Engineer: The target is a Gfo/Idh/MocA family protein from Tetragenococcus koreensis.

Target sequence: MRNYQWGIIGTGDIAHQFVSQFKNNQSSISGVAARNFEKTKAFAQEYSIPSAYETVEELLDNPEIDMVYVAVPNNIHHYYITKSLQKGKHVLCGMCQIF

Starting nanobody, numbered sequentially: QVQLQESGGGLVQPGGSLRLSCAASGSTFSLSNLGWYRQPPGKQREWVATIFSSGEKYYADSVKGRFAISRDNAKNTVYLQMNDLKPEDTAVYYCNALSLGQLSWGQGTQVTVSS

The predicted pose of the binder on its target:
Amino acid sequence: MRNYQWGIIGTGDIAHQFVSQFKNNQSSISGVAARNFEKTKAFAQEYSIPSAYETVEELLDNPEIDMVYVAVPNNIHHYYITKSLQKGKHVLCGMCQIF
Amino acid sequence: QVQLQESGGGLVQPGGSLRLSCAASGSTFSLSNLGWYRQPPGKQREWVATIFSSGEKYYADSVKGRFAISRDNAKNTVYLQMNDLKPEDTAVYYCNALSLGQLSWGQGTQVTVSS
């Protein structure tokens, strides 16, 4: 089984819930990006995520990231899901799926 | 674990249509995000379409308006309806399924669009 590298888009409550309960031994969370870079850095520090990206585009351009968790509100998630898929990432979305 | 098998590929003339199917076995199909990808001759695999477990659908710009993804959870099957086919659509088409902690790929089906 592969060790998938996850990027997170967003730093709100859904992002906190995903990261705080993350326990997949074949995967790790390697990066986070959101609109507010100061909040992104604080989020990364809180959860010991190696990289805080200044922009979502920087995160999506990293070929080492395999998977993206889209943790933004429904009114804007379509844009980020589309961009992530266009960059060849596999996508889970906190508001798109029943958990 | 989800196991996937594509079908429906073949030879078709430009402007024609094909419907690809991807049958899945395993629990949790209804919870999976399902996708179609293609690998054109001599090129890297590229994303075509995705349908989320919610039913939301997403398409690559090159296929918008021509291709339609759908799912039938009762039959554990995802479909790709391909209309107005062009020579540049020639590729091996793969389906995949993403669920919590698991990404699975099918074996691929060849689509050839030629006069």

Analyst: All structures and outcomes here are computational predictions, not measurements.

Engineer: Is the mutant with nanobody Phe52 to Tyr and Ser54 to Phe predicted to be affinity-enhancing, affinity-reducing or neutral?

Analyst: Affinity-reducing, as modelled. In CDR2, Phe52 packs against target Ile81, Val91 and Cys96. Tyr keeps Ile81, reaches Cys93 and hydrogen-bonds to the Val91 backbone, but leaves Cys96. Phe54 adds target Phe99 to its Cys96 contact. These contacts don't explain the decline.

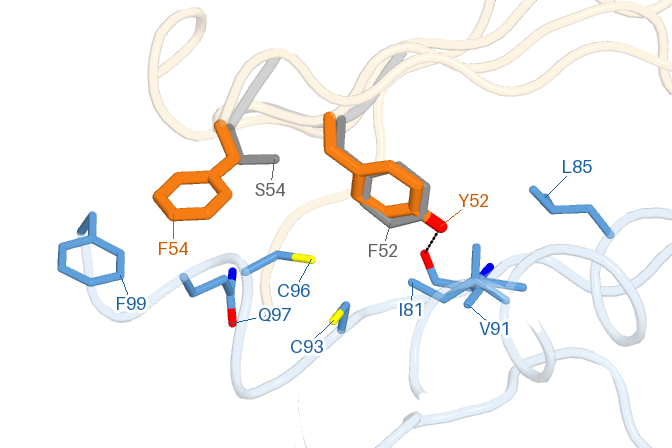
Phe52 to Tyr and Ser54 to Phe near target Ile81, Val91 and Cys96, with old side chains gray, new ones orange and target residues blue. These views use one predicted model apiece and draw its polar contacts as dashes; the discussion ignores those that don't recur across predictions.

Engineer: Do Phe52 to Arg and Leu103 to Glu bring stronger predicted binding than the parent sequence, the best so far?

Analyst: No, predicted binding weakens sharply, with no reliable pose. Leu103 in CDR3 normally rests on target Tyr4, Met67 and His90. Both mutations put charges at largely nonpolar sites, where shedding water is probably costly.

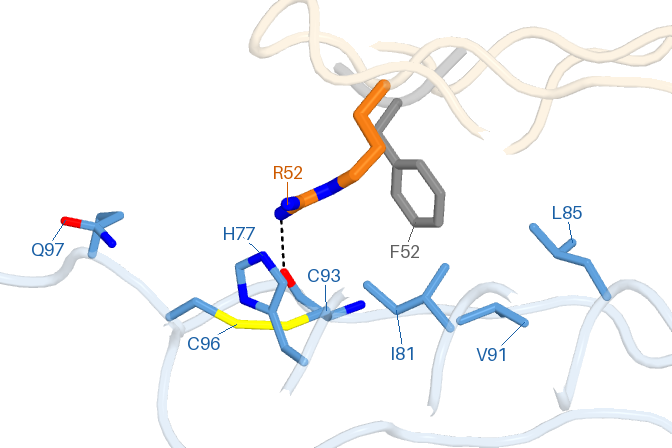
Phe52 to Arg near target Ile81, Val91 and Cys96.

Engineer: Are Ser53 to Ala and Leu100 to Tyr enhancing, neutral or detrimental?

Analyst: Neutral for predicted affinity, so the parent sequence stays. Residue 53 only grazes the target either way. Residue 100 trades target Leu92 and Phe99 for Phe18, Phe22 and a hydrogen bond to the Lys23 backbone, perhaps an even exchange.

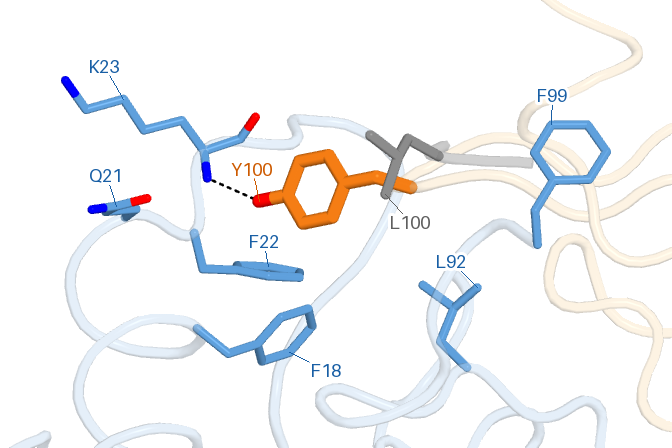
Leu100 to Tyr among target Phe18, Phe22, Lys23 and Leu92.

Engineer: Say whether Ser54 to Asn with Leu103 to Phe raises predicted binding.

Analyst: It does, and both enter the parent sequence. Asn54 keeps the packing on target Cys96 and adds a backbone-to-backbone hydrogen bond with it. Phe103 meets the same target Tyr4, Met67 and His90, which a broad ring may cover better. Binder Tyr58 also gains a hydrogen bond to target His78. Either mutation could be responsible.

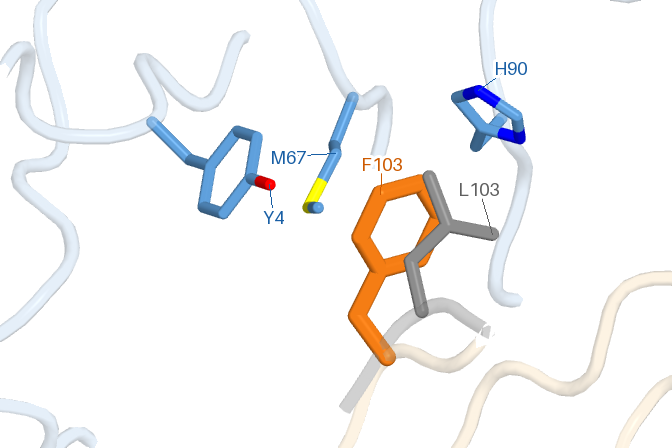
Leu103 to Phe against target Tyr4, Met67 and His90.

Engineer: How would you classify Tyr58 to Lys with Leu98 to Lys?

Analyst: Strongly affinity-reducing in the prediction, with no dependable pose. Tyr58 in CDR2 lies on the target's helical His78, Ile81 and Leu85, and Leu98 in CDR3 on its strand residues Met67, His90, Val91 and Leu92. Lysines likely suit neither hydrophobic patch.

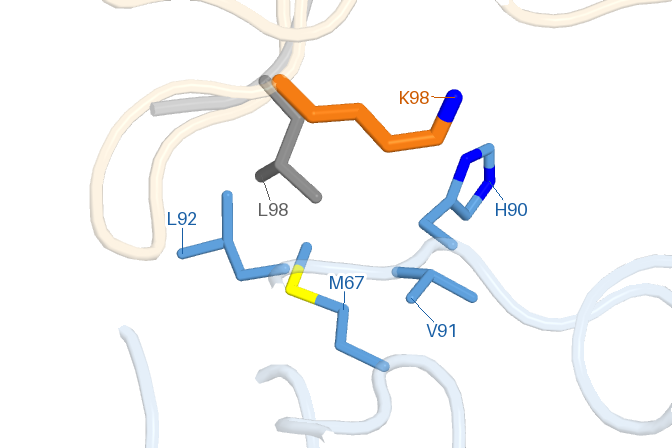
Leu98 to Lys, laid onto the parent sequence's pose, near target Met67, His90, Val91 and Leu92.

Engineer: Do Tyr58 to Asn, Asn96 to Arg, Leu98 to Tyr and Leu100 to Asn strengthen binding?

Analyst: No, modelled binding is far weaker and the pose is uncertain. Tyr58 loses its ring, and both leucines, which pack on target Leu92, become more polar. Binder Asn96, only brushing target His90, becomes bulky and charged. Lost hydrophobic packing is a plausible cause.

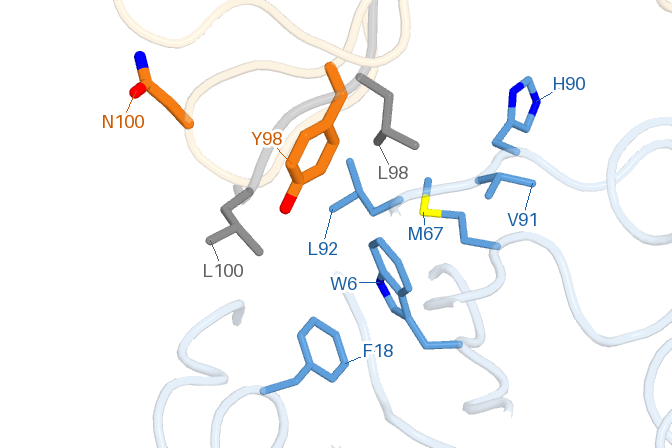
Leu98 to Tyr and Leu100 to Asn, laid onto the parent sequence's pose, near target Phe18, His90 and Leu92.

Engineer: What is the effect of Phe52 to Trp with Tyr58 to Met?

Analyst: Very detrimental to predicted affinity. Trp52 keeps target Ile81 and Val91 but loses Cys93 and Cys96. Met58 gives up target His78 and picks up Thr82. Binder Thr50, Asn54 and Glu56 also lose contacts while Tyr37 and Asn96 gain some, suggesting the interface shifts to fit the new shapes.

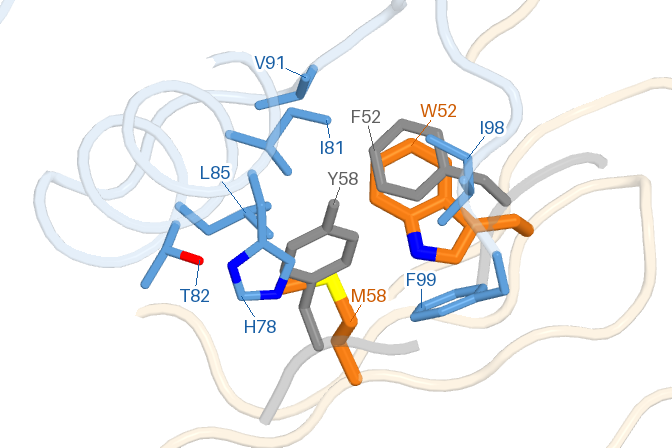
Tyr58 to Met and Phe52 to Trp around target His78, Ile81, Leu85 and Val91.

Engineer: Say whether Ser53 to Asp with Tyr58 to Phe raises binding.

Analyst: It doesn't; it lowers predicted binding greatly. Asp53 loses serine's hydrogen bond to the target Cys96 backbone. Phe58 packs as before but lacks the hydroxyl to bond with target His78, and binder Leu100 leaves target Leu92. The new charge or the missing hydroxyl could be the cost.

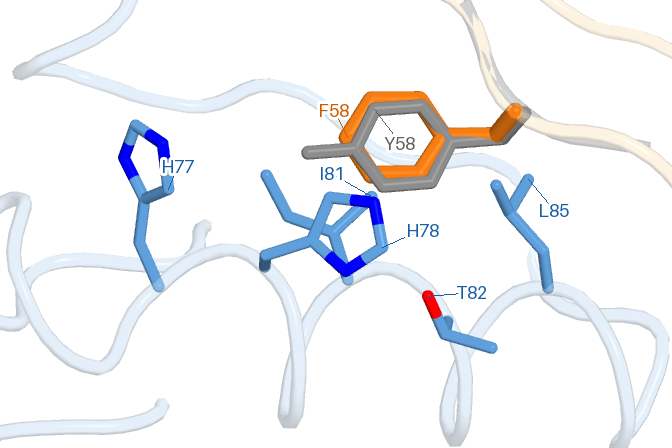
Tyr58 to Phe beside target His78, Ile81 and Leu85.

Engineer: Where does Asn33 to Thr with Ser53 to Ala fall?

Analyst: It is predicted to be affinity-enhancing, and both are carried forward. Thr33 in CDR1 keeps the hydrogen bond to the target Val91 backbone, while Ala53 gives up the one to Cys96. The contacts don't explain the gain, though threonine's branched shape may suit the nanobody's strand.

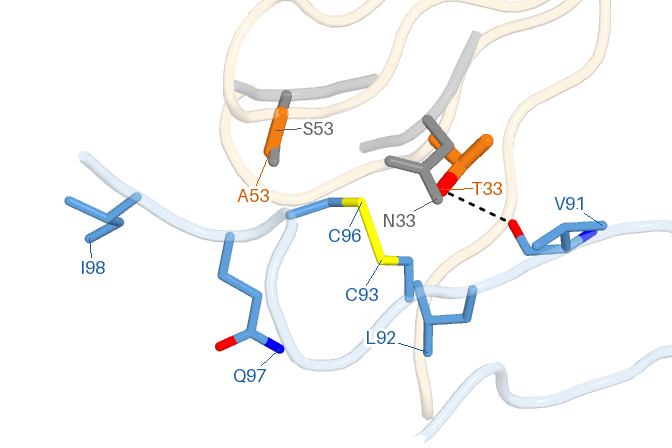
Asn33 to Thr and Ser53 to Ala near target Val91 and Cys96.

Engineer: Do Leu100 to Asn and Phe103 to Leu give stronger binding than this parent sequence?

Analyst: No, computed binding weakens. Residue 100 exchanges packing on target Phe18 and Leu92 for a backbone hydrogen bond to Asn24. Leu103 keeps the ring's three partners with a smaller side chain. Both probably bury less nonpolar surface.

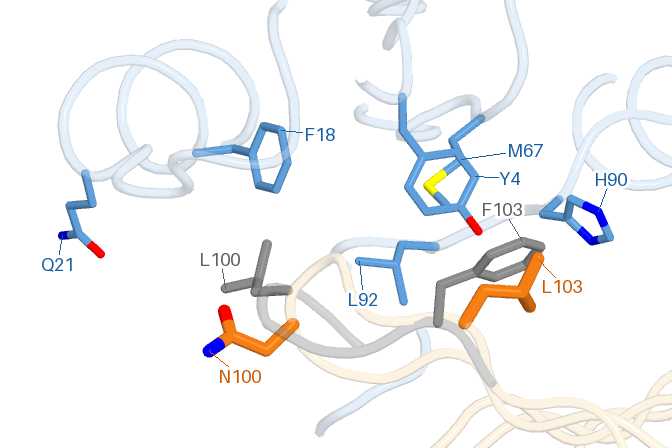
Phe103 to Leu and Leu100 to Asn near target Tyr4, Phe18, His90 and Leu92.

Engineer: How do you rate Ala53 to Ser with Phe103 to Leu?

Analyst: Detrimental, by prediction. Ser53 regains its bond to the target Cys96 backbone and packs on Ile98, binder Leu100 adds target Phe22, and Leu103 keeps the same partners. Both mutants that restore Leu103 decline, which hints that the ring matters without isolating it.

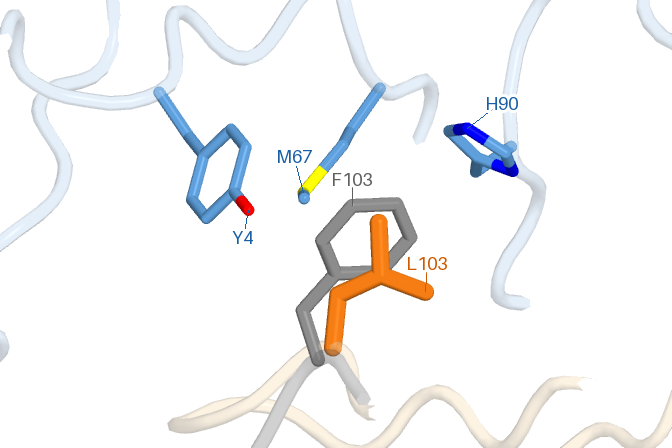
Phe103 to Leu beside target Tyr4, Met67 and His90.

Engineer: Say whether Ser30 to Arg, Leu31 to Ile, Ser32 to Met and Gly101 to Gln raise binding.

Analyst: They do in the prediction, and all join the parent sequence. None of these positions had a steady target contact. Now Arg30 in CDR1 grazes target Ile98 and Phe99, Gln101 in CDR3 grazes Lys23 and Asn24, and binder Leu100 gains a backbone hydrogen bond to Asn24. With so little direct contact, the benefit may come from loop shape.

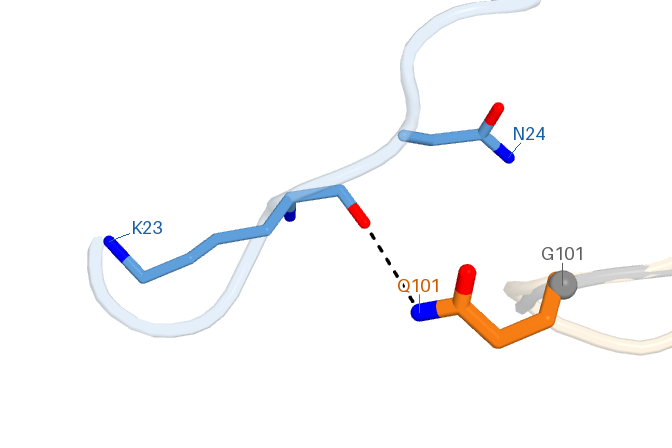
Gly101 to Gln near target Lys23 and Asn24.

Engineer: Which class fits Ala53 to Gly, Gly55 to Arg, Glu56 to Val and Gln101 to Leu?

Analyst: Affinity-reducing, as computed. Glu56 packs on and hydrogen-bonds to target His77, whereas nonpolar Val has no steady contact. Residues 53 and 101 stay marginal, and 55 stays clear of the target. Losing His77 is the visible cost, though moving a glycine could also unsettle CDR2.

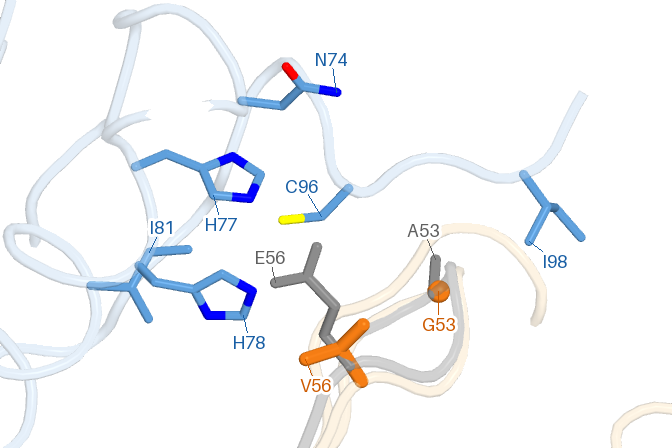
Glu56 to Val and Ala53 to Gly near target His77, Cys96 and Ile98.

Engineer: Do Arg30 to Lys, Tyr58 to Trp, Leu98 to Phe and Phe103 to Ile bring stronger binding?

Analyst: No, predicted binding drops steeply. Lys30 stays peripheral, Trp58 adds target Thr82, Phe98 keeps leucine's partners, and Ile103 loses target Met67. Binder Thr33 and Glu56 lose their hydrogen bonds to target Val91 and His77, so the larger rings may push neighbors out of position.

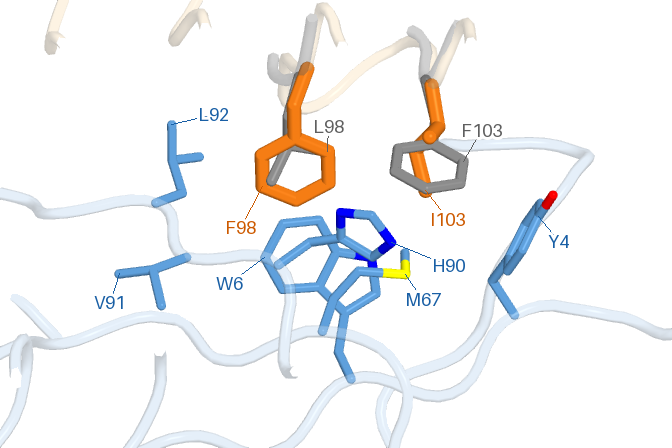
Leu98 to Phe and Phe103 to Ile against target Tyr4, Trp6, Met67 and His90.

Engineer: Classify the effect of Asn54 to Leu, Tyr58 to Leu, Leu98 to Pro and Gln101 to Asn.

Analyst: Severely detrimental to modelled affinity, with no trustworthy pose. Residue 54 was bonded to target Cys96 and 101 was peripheral. The likelier causes are removing the Tyr58 ring from the target helix and replacing well-packed Leu98 with proline, which constrains the backbone.

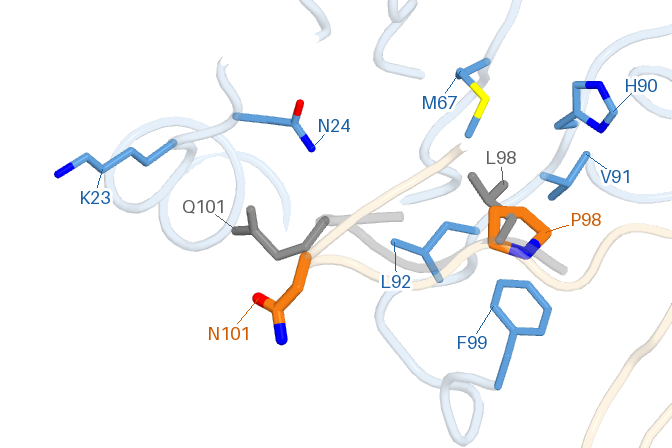
Leu98 to Pro and Gln101 to Asn, laid onto the parent sequence's pose, near target Asn24, His90 and Leu92.

Engineer: Say whether Asn54 to Leu with Leu98 to Tyr raises binding.

Analyst: It doesn't; it lowers predicted binding. Leu54 keeps the backbone bond to target Cys96 and adds Gln97 and Ile98. Tyr98 leaves target Trp6 and bonds to the Val91 backbone, while binder Thr33 loses its bond there, perhaps displaced. Binder Phe52 also leaves target Cys93, and new packing by Ala53 and Leu100 apparently doesn't compensate.

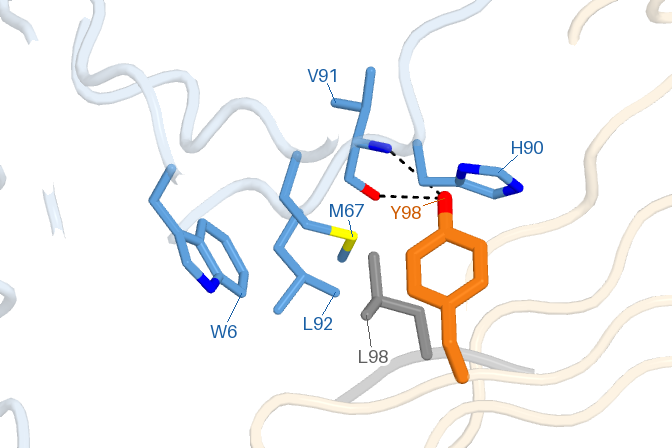
Leu98 to Tyr among target Trp6, Met67, Val91 and Leu92.

Engineer: How does Asn54 to Phe with Phe103 to Asn classify?

Analyst: Strongly affinity-reducing, as predicted. Phe54 packs on target Cys96, Gln97 and Ile98 but loses the backbone bond. Asn103 hydrogen-bonds to target His90 and leaves Met67. Binder Tyr37 and Asn96 lose contacts with His90, and Thr33 its bond to Val91. A small polar residue probably can't replace the ring's packing.

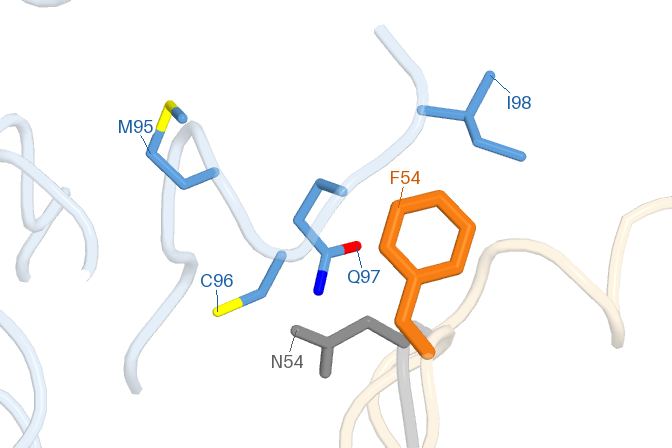
Asn54 to Phe beside target Cys96, Gln97 and Ile98.

Engineer: Which design is best overall?

Analyst: The one carrying Ser30 to Arg, Leu31 to Ile, Ser32 to Met, Asn33 to Thr, Ser53 to Ala, Ser54 to Asn, Gly101 to Gln and Leu103 to Phe. Its modelled interface is confident, and its predicted binding is far better than the start's.

Its sequence: QVQLQESGGGLVQPGGSLRLSCAASGSTFRIMTLGWYRQPPGKQREWVATIFANGEKYYADSVKGRFAISRDNAKNTVYLQMNDLKPEDTAVYYCNALSLQQFSWGQGTQVTVSS

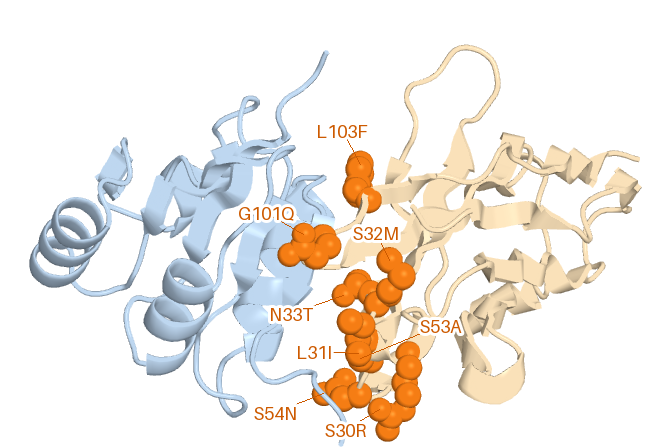
The final complex, target pale blue and binder pale orange, with side chains that differ from the start as orange spheres.

Engineer: What does this target want from a binder?

Analyst: The predictions favor well-fitted hydrophobic side chains ringed by hydrogen bonds. On the target's strands, that means binder Leu98 against Trp6, Met67 and His90 through Leu92, and Phe103 against Tyr4, Met67 and His90. Binder Phe52 spans target Ile81, Val91, Cys93 and Cys96, Tyr58 covers His78, Ile81 and Leu85, and Leu100 reaches Phe18. Framework Trp47 packs on target Leu85, and Tyr37 and Trp105 on His90.

The favored hydrogen bonds run from binder Thr33 to the target Val91 backbone, from the Asn54 backbone to Cys96, from Glu56 to His77, and from Tyr37 and Asn96 to His90.

The predictions argue against charges at binder positions 52, 58, 98 and 103, larger side chains at 52, 58 and 98, and Phe at 54. Every mutant replacing Phe52, Tyr58 or Leu98 fares worse, though always alongside other mutations, so no single position's share is certain.